# Designing a nanobody against a Fibrobacter acyl-ACP thioesterase

The target is an acyl-ACP thioesterase from an unclassified Fibrobacter.

Target sequence: MEQGITTKDFEIRFSDCDHHSRLKLSNLFLFMEETAIADAEANGFGLWKMMKAGYTTVITRIKIRILHQPVWGEKISISTWAKDFYKDKVVLKDYSIVDSQGHSIAQATSSWLLVNMKTGKSENPANSPYPIPLFAGKNALPEMMDILSPEIEPRVLRTEQAHYSDLDMNNHVNHCRYVDWVMDSLDADEVKSRRIRSIQMNFISQVPLGGNVAIVRFKNTNHHAYIFGMNEDDMQAAQTAGGLLATGNAQPPRCHFQARIGFAD

Starting nanobody, numbered sequentially: QVQLVETGGGLVQAGGSLRLSCATSGFLFSFLVVGWYRQAPGKERELVASILNPLSIYYADSVKGRFTISRDNAKNTISLEMNSLKPDDTAVYYCNINNIEDPRLNNWGQGTQVTVSS

All structures and effects on binding are computed estimates, and none has been tested experimentally.

## CDR2 and the surface around target M117

Trial 1 makes I57→Y in CDR2. Of the two, the parent (here the starting design) is predicted to be by far the better binder. I57 only grazes target M51 and M117, yet the tyrosine variant cannot be placed reliably on the target. The ring may be too bulky, though such light contacts do not explain so large a loss. The parent stays.

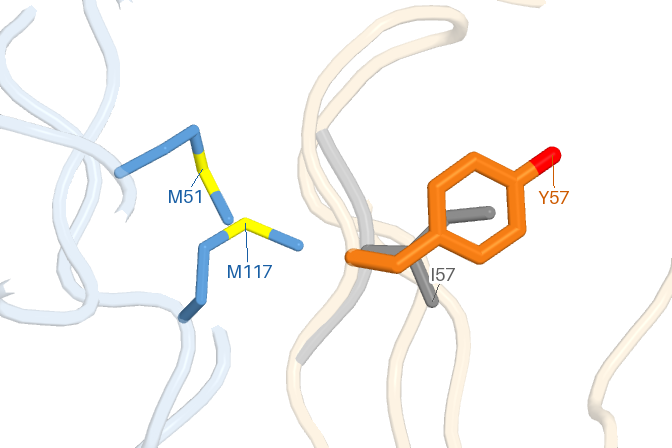
I57→Y, overlaid on the parent's pose near target M51 and M117, with the old side chain gray, the new one orange and target residues blue. Throughout, dashed lines are the polar contacts of just the one model drawn; the description keeps to bonds found in a majority of the models.

Trial 2 combines P54→V/S56→A in CDR2 with N98→Q in CDR3. The mutant should bind less avidly than the parent. V54 keeps proline's contact with target N170 but loses H172, while Q98 reaches K121 as well as G120. A56 still meets target T56 and M117 and adds M51, but without a hydroxyl it loses the hydrogen bond to T56. That is a plausible cost, although no change is tested alone here. All are dropped.

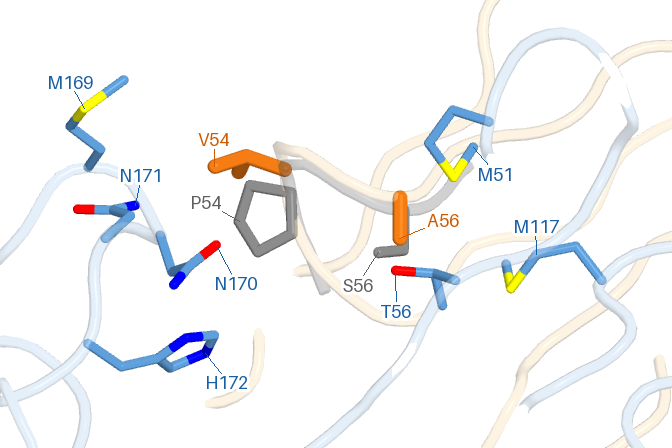
S56→A and P54→V among target M51, T56, M117 and N170 to H172.

## The CDR1 and CDR2 contacts at target S205 and N170

Trial 3 makes S30→G in CDR1. Relative to the parent, this makes the nanobody a better binder in the model. Serine lies against target S205 and Q206 and hydrogen-bonds to the Q206 backbone, whereas glycine bonds to S205 through its own backbone. Binder F31 gains Q206 and binder N53 gains N170, while binder F27 loses D234. Removing the side chain probably lets the loop settle differently against the target. This variant becomes the parent.

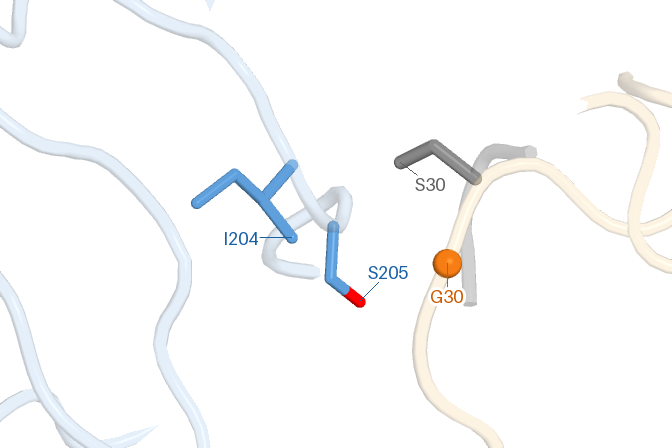
S30→G beside target I204 and S205, with the old binder overlaid on the new pose.

Trial 4 makes L55→M in CDR2. The modeled interaction keeps about the strength of the parent's. Leucine touches target L47, W48, M169 and N170, and methionine retains all but L47. Both are nonpolar and similar in size, so either seems to suit this largely hydrophobic patch. The parent keeps L55.

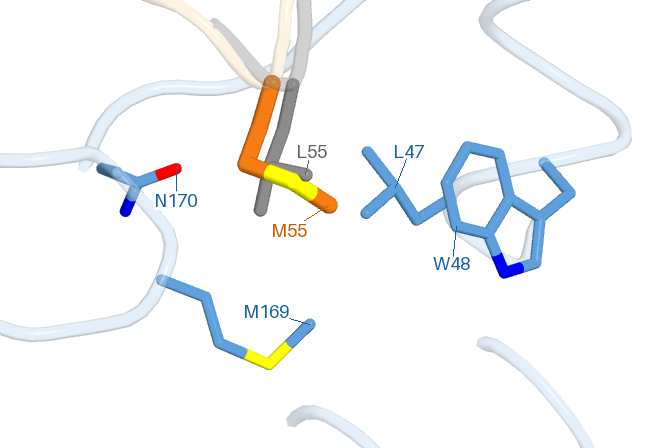
L55→M against target L47, W48, M169 and N170.

Trial 5 makes G30→D. With this change, the nanobody is expected to bind worse. Aspartate replaces glycine's backbone bond to target S205 with a bond to the Q206 backbone, much as serine had. Binder F27 regains D234 and binder S56 gains M117, but the F31 and N53 contacts that came with glycine disappear. A side chain here seems to return the loop to its earlier arrangement, so G30 stays.

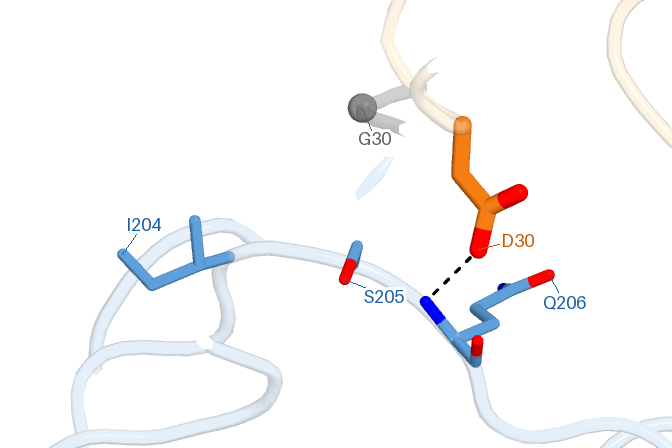
G30→D beside target I204, S205 and Q206.

Trial 6 makes F31→Y in CDR1. The predictions suggest that the nanobody may well bind much as before. Both rings meet target F203 and Q206, and tyrosine exchanges T60 and I204 for V58. The site appears to accept either aromatic residue, with no net benefit from the hydroxyl. F31 is retained.

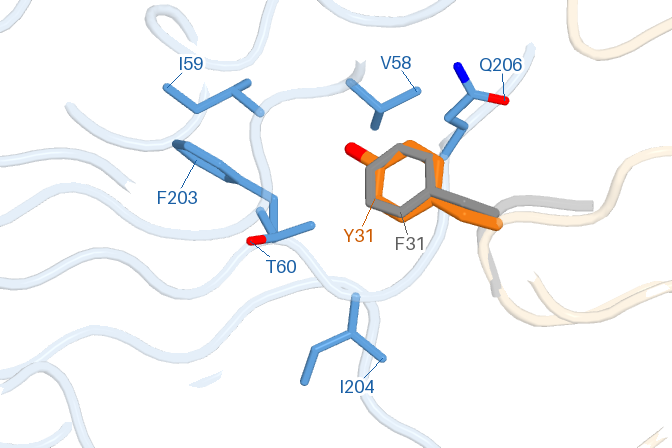
F31→Y among target V58, I59, T60, F203, I204 and Q206.

## The central contacts with target M117 to G120 and their flanks

Trial 7 combines G30→T/V33→W in CDR1 with N98→L in CDR3. Between parent and variant, the computed advantage lies heavily with the parent. There, G30 bonds to target S205, V33 sits against M117 and G120, and N98 also meets G120. The variant has no dependable modeled pose. Tryptophan may overfill valine's space, and threonine restores a side chain at position 30, but their effects cannot be separated from leucine's. None is kept.

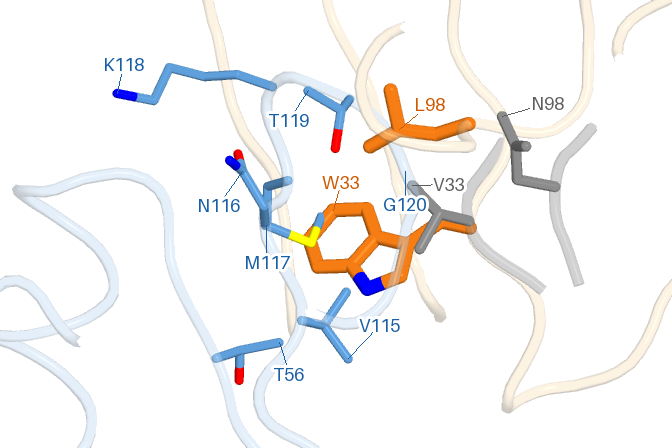
V33→W and N98→L, overlaid on the parent's pose near target T56 and V115 to G120.

Trial 8 combines S50→E/L55→Y in CDR2 with E101→Q in CDR3. This mutant should bind far less avidly than the parent, and its position on the target is uncertain. In the parent, S50 hydrogen-bonds to the target M117 backbone, L55 occupies the patch around W48, and E101 touches L113. Glutamate is longer than serine and cannot ordinarily donate a hydrogen bond, while tyrosine could crowd the patch. These remain possibilities, and the parent stands.

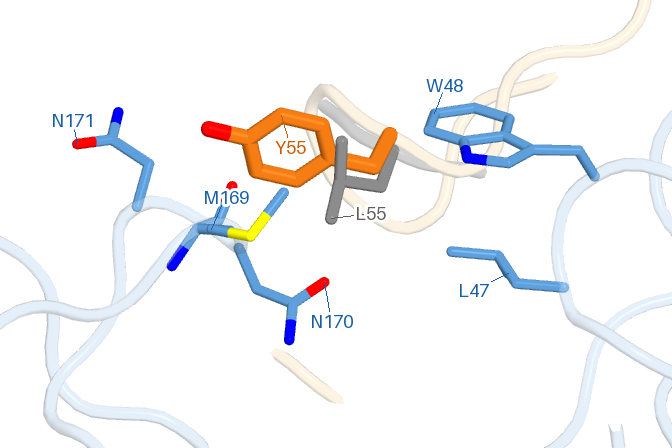
L55→Y, overlaid on the parent's pose near target L47, W48 and M169 to N171.

Trial 9 makes S50→T/L52→T/Y58→H, all in CDR2. Relative to the parent, these yield a much poorer predicted binder, with no trustworthy pose. All the original residues engage target M117: S50 bonds to its backbone, L52 rests against it, and Y58 spans it along with G54 and K118. Smaller, more polar residues at 52 and 58 may cover the methionine less well, and threonine's branch may disturb the bond at 50. The changes are discarded together.

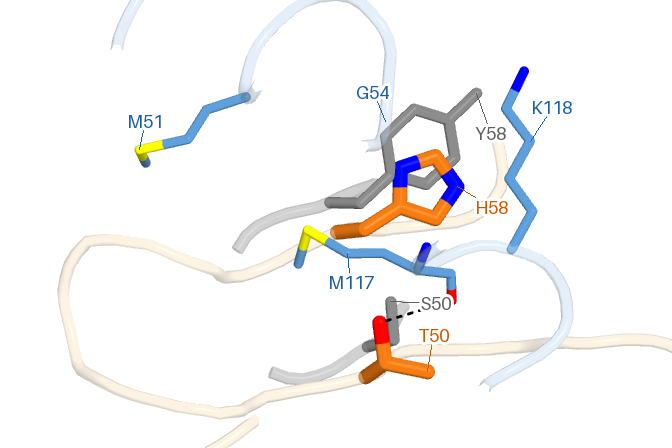
Y58→H and S50→T near target M51, G54, M117 and K118.

Trial 10 makes S56→G in CDR2. The computed interaction loses a great deal of strength against the parent's, and no convincing pose emerges. Serine touches and hydrogen-bonds to target T56. Alanine also lacked that bond in trial 2, yet that variant still docked, so glycine's extra flexibility or complete lack of a side chain may add to the damage. S56 stays.

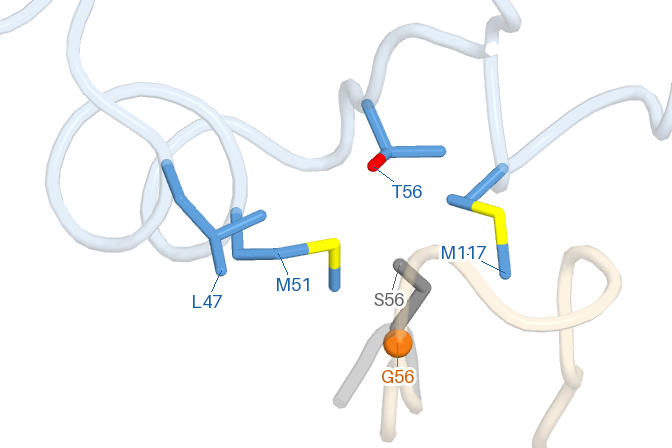
S56→G, overlaid on the parent's pose near target L47, M51, T56 and M117.

Trial 11 makes P54→A in CDR2. With this change, the nanobody is predicted to bind better. Proline touches target N170 and N171, while alanine keeps N170 and forms a backbone-to-backbone hydrogen bond with it. Binder S56 also gains M117. Proline has no backbone NH, so replacing it frees a donor and relaxes the loop's geometry. Valine showed no such bond in trial 2, so small size may matter too. The A54 variant becomes the parent.

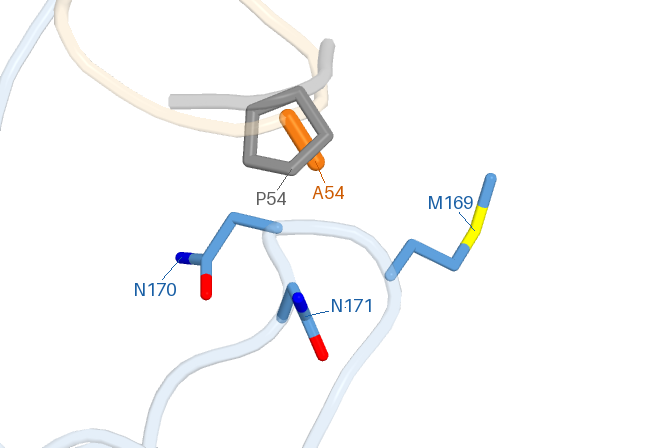
P54→A beside target M169, N170 and N171.

Trial 12 makes V33→A in CDR1. The nanobody may well bind far less avidly, since the model no longer places it with confidence. Valine contacts target M117 and G120, and trimming its methyl groups probably leaves a gap. With the tryptophan of trial 7, this hints at a need for a close size match, although only alanine is tested alone. V33 stays.

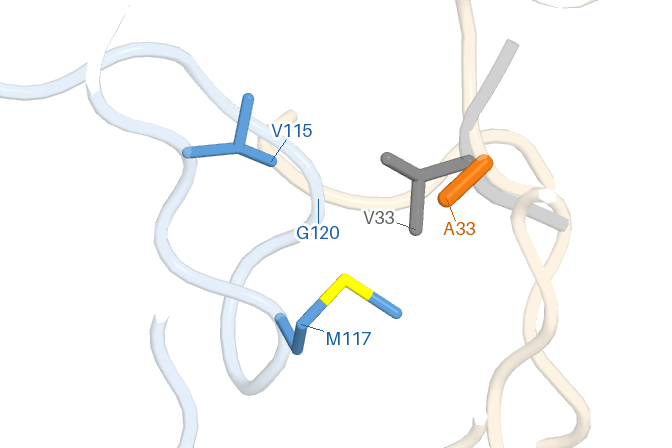
V33→A, overlaid on the parent's pose near target V115, M117 and G120.

## The W48 patch and the surrounding loop contacts

Trial 13 makes L55→S. Of the pair, the parent is expected to be the better binder. Serine hydrogen-bonds to target N170 and the M169 backbone but gives up leucine's nonpolar contacts, including target L47 and W48. Binder F27 also loses R254, and framework Y37 loses its bond to the target K118 backbone. New hydrogen bonds apparently do not repay the loss of hydrophobic cover, so the change is dropped.

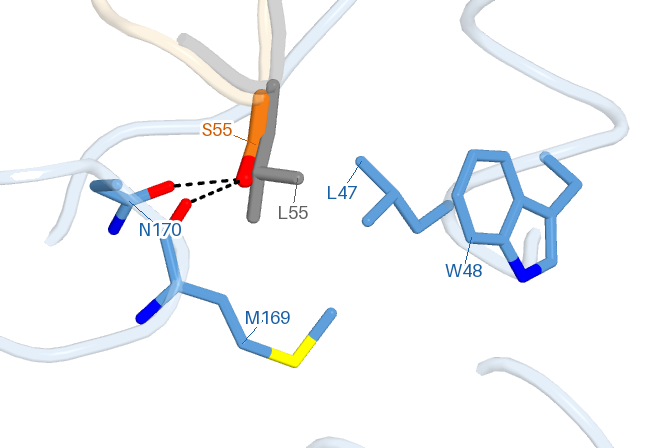
L55→S against target L47, W48, M169 and N170.

Trial 14 combines F29→N/L55→M/P103→N, one in each CDR. The mutant should bind more avidly than the parent. F29 lies against target S205, N231 and R254 to H256, whereas N29 keeps R254 and hydrogen-bonds to S205. M55 preserves leucine's contacts. P103 has no stable partner, but N103 meets target K121 and bonds to both the side chain and backbone of S122.

Elsewhere, binder F31 and N98 gain bonds to the backbones of target I204 and G120, while binder Y37 loses its bond to K118. Methionine was neutral on an earlier parent, so the asparagines are the likelier source of the gain, though neither is isolated. All three changes enter the parent.

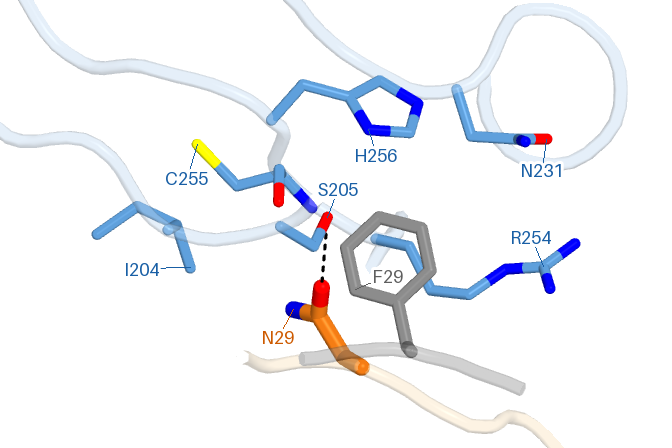
F29→N near target I204, S205, N231 and R254 to H256.

Trial 15 makes E101→F in CDR3. Relative to the parent, the result is a roughly equivalent binder in the model. Glutamate only skims target T60, R61, L113 and F203, while phenylalanine sits firmly against T60, L113 and I204. Binder Y37 gains bonds to the K118 and T119 backbones, but binder N29 loses its S205 bond and F31 trades T60 for S205. Gains and losses may cancel, and E101 stays.

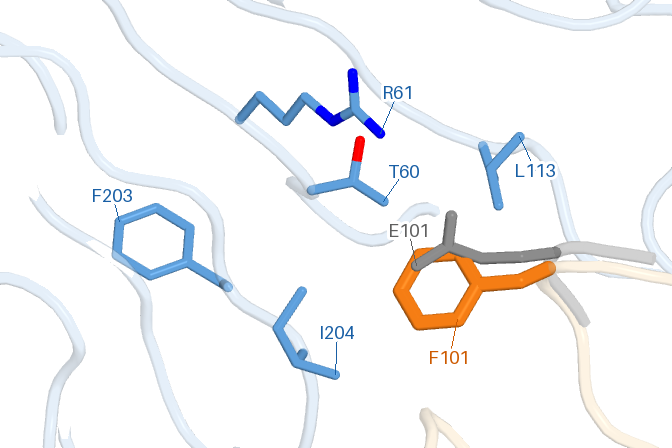
E101→F among target T60, R61, L113, F203 and I204.

Trial 16 makes N53→Q in CDR2. The predicted interaction loses strength against the parent's. Asparagine rests against target N170, while the longer glutamine leaves it and merely brushes S205 and Q206. Binder V33 and S56 both lose M117, which new contacts from binder Y37 and Y58 apparently do not offset. The shorter amide seems to fit better, and N53 stays.

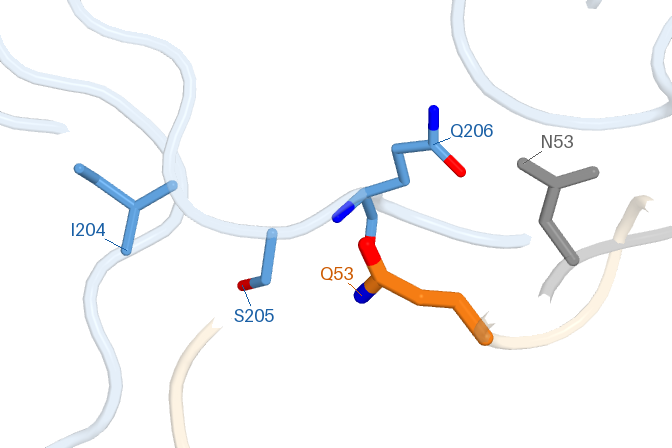
N53→Q near target I204, S205 and Q206, with the old binder overlaid on the new pose.

## The whole interface

The best design comes from trial 14 and carries F29→N/S30→G/P54→A/L55→M/P103→N. It has a confidently modeled interface and is predicted to bind far better than the start.

Final sequence: QVQLVETGGGLVQAGGSLRLSCATSGFLNGFLVVGWYRQAPGKERELVASILNAMSIYYADSVKGRFTISRDNAKNTISLEMNSLKPDDTAVYYCNINNIEDNRLNNWGQGTQVTVSS

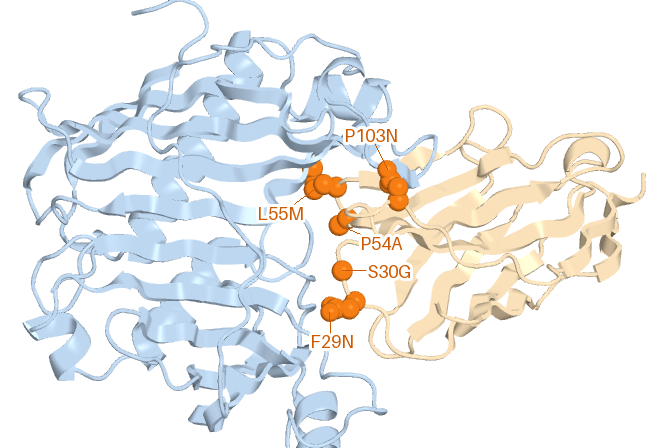
The final complex, with the target pale blue, the binder pale orange and side chains that differ from the start shown as orange spheres.

The predictions favor a close fit around target M117 to G120, supplied by binder V33, S50, L52 and Y58, with S56 bonding to target T56. They also favor leucine or methionine at binder position 55 for the W48 patch, and phenylalanine or tyrosine at 31 against target F203. Binder I100, never varied, adds nonpolar contact with target V58, L113 and V115.

Around these contacts, the models prefer glycine at binder position 30, asparagine at 53 and alanine at 54, whose backbone can bond to target N170. Asparagines at 29 and 103, favored as part of a combination, reach target S205 and S122.

The predictions argue against shrinking binder V33 or S56, placing tyrosine at 57, making 55 small and polar, lengthening N53 or restoring a side chain at 30. Added contacts seem to help only when the neighboring loops keep their fit.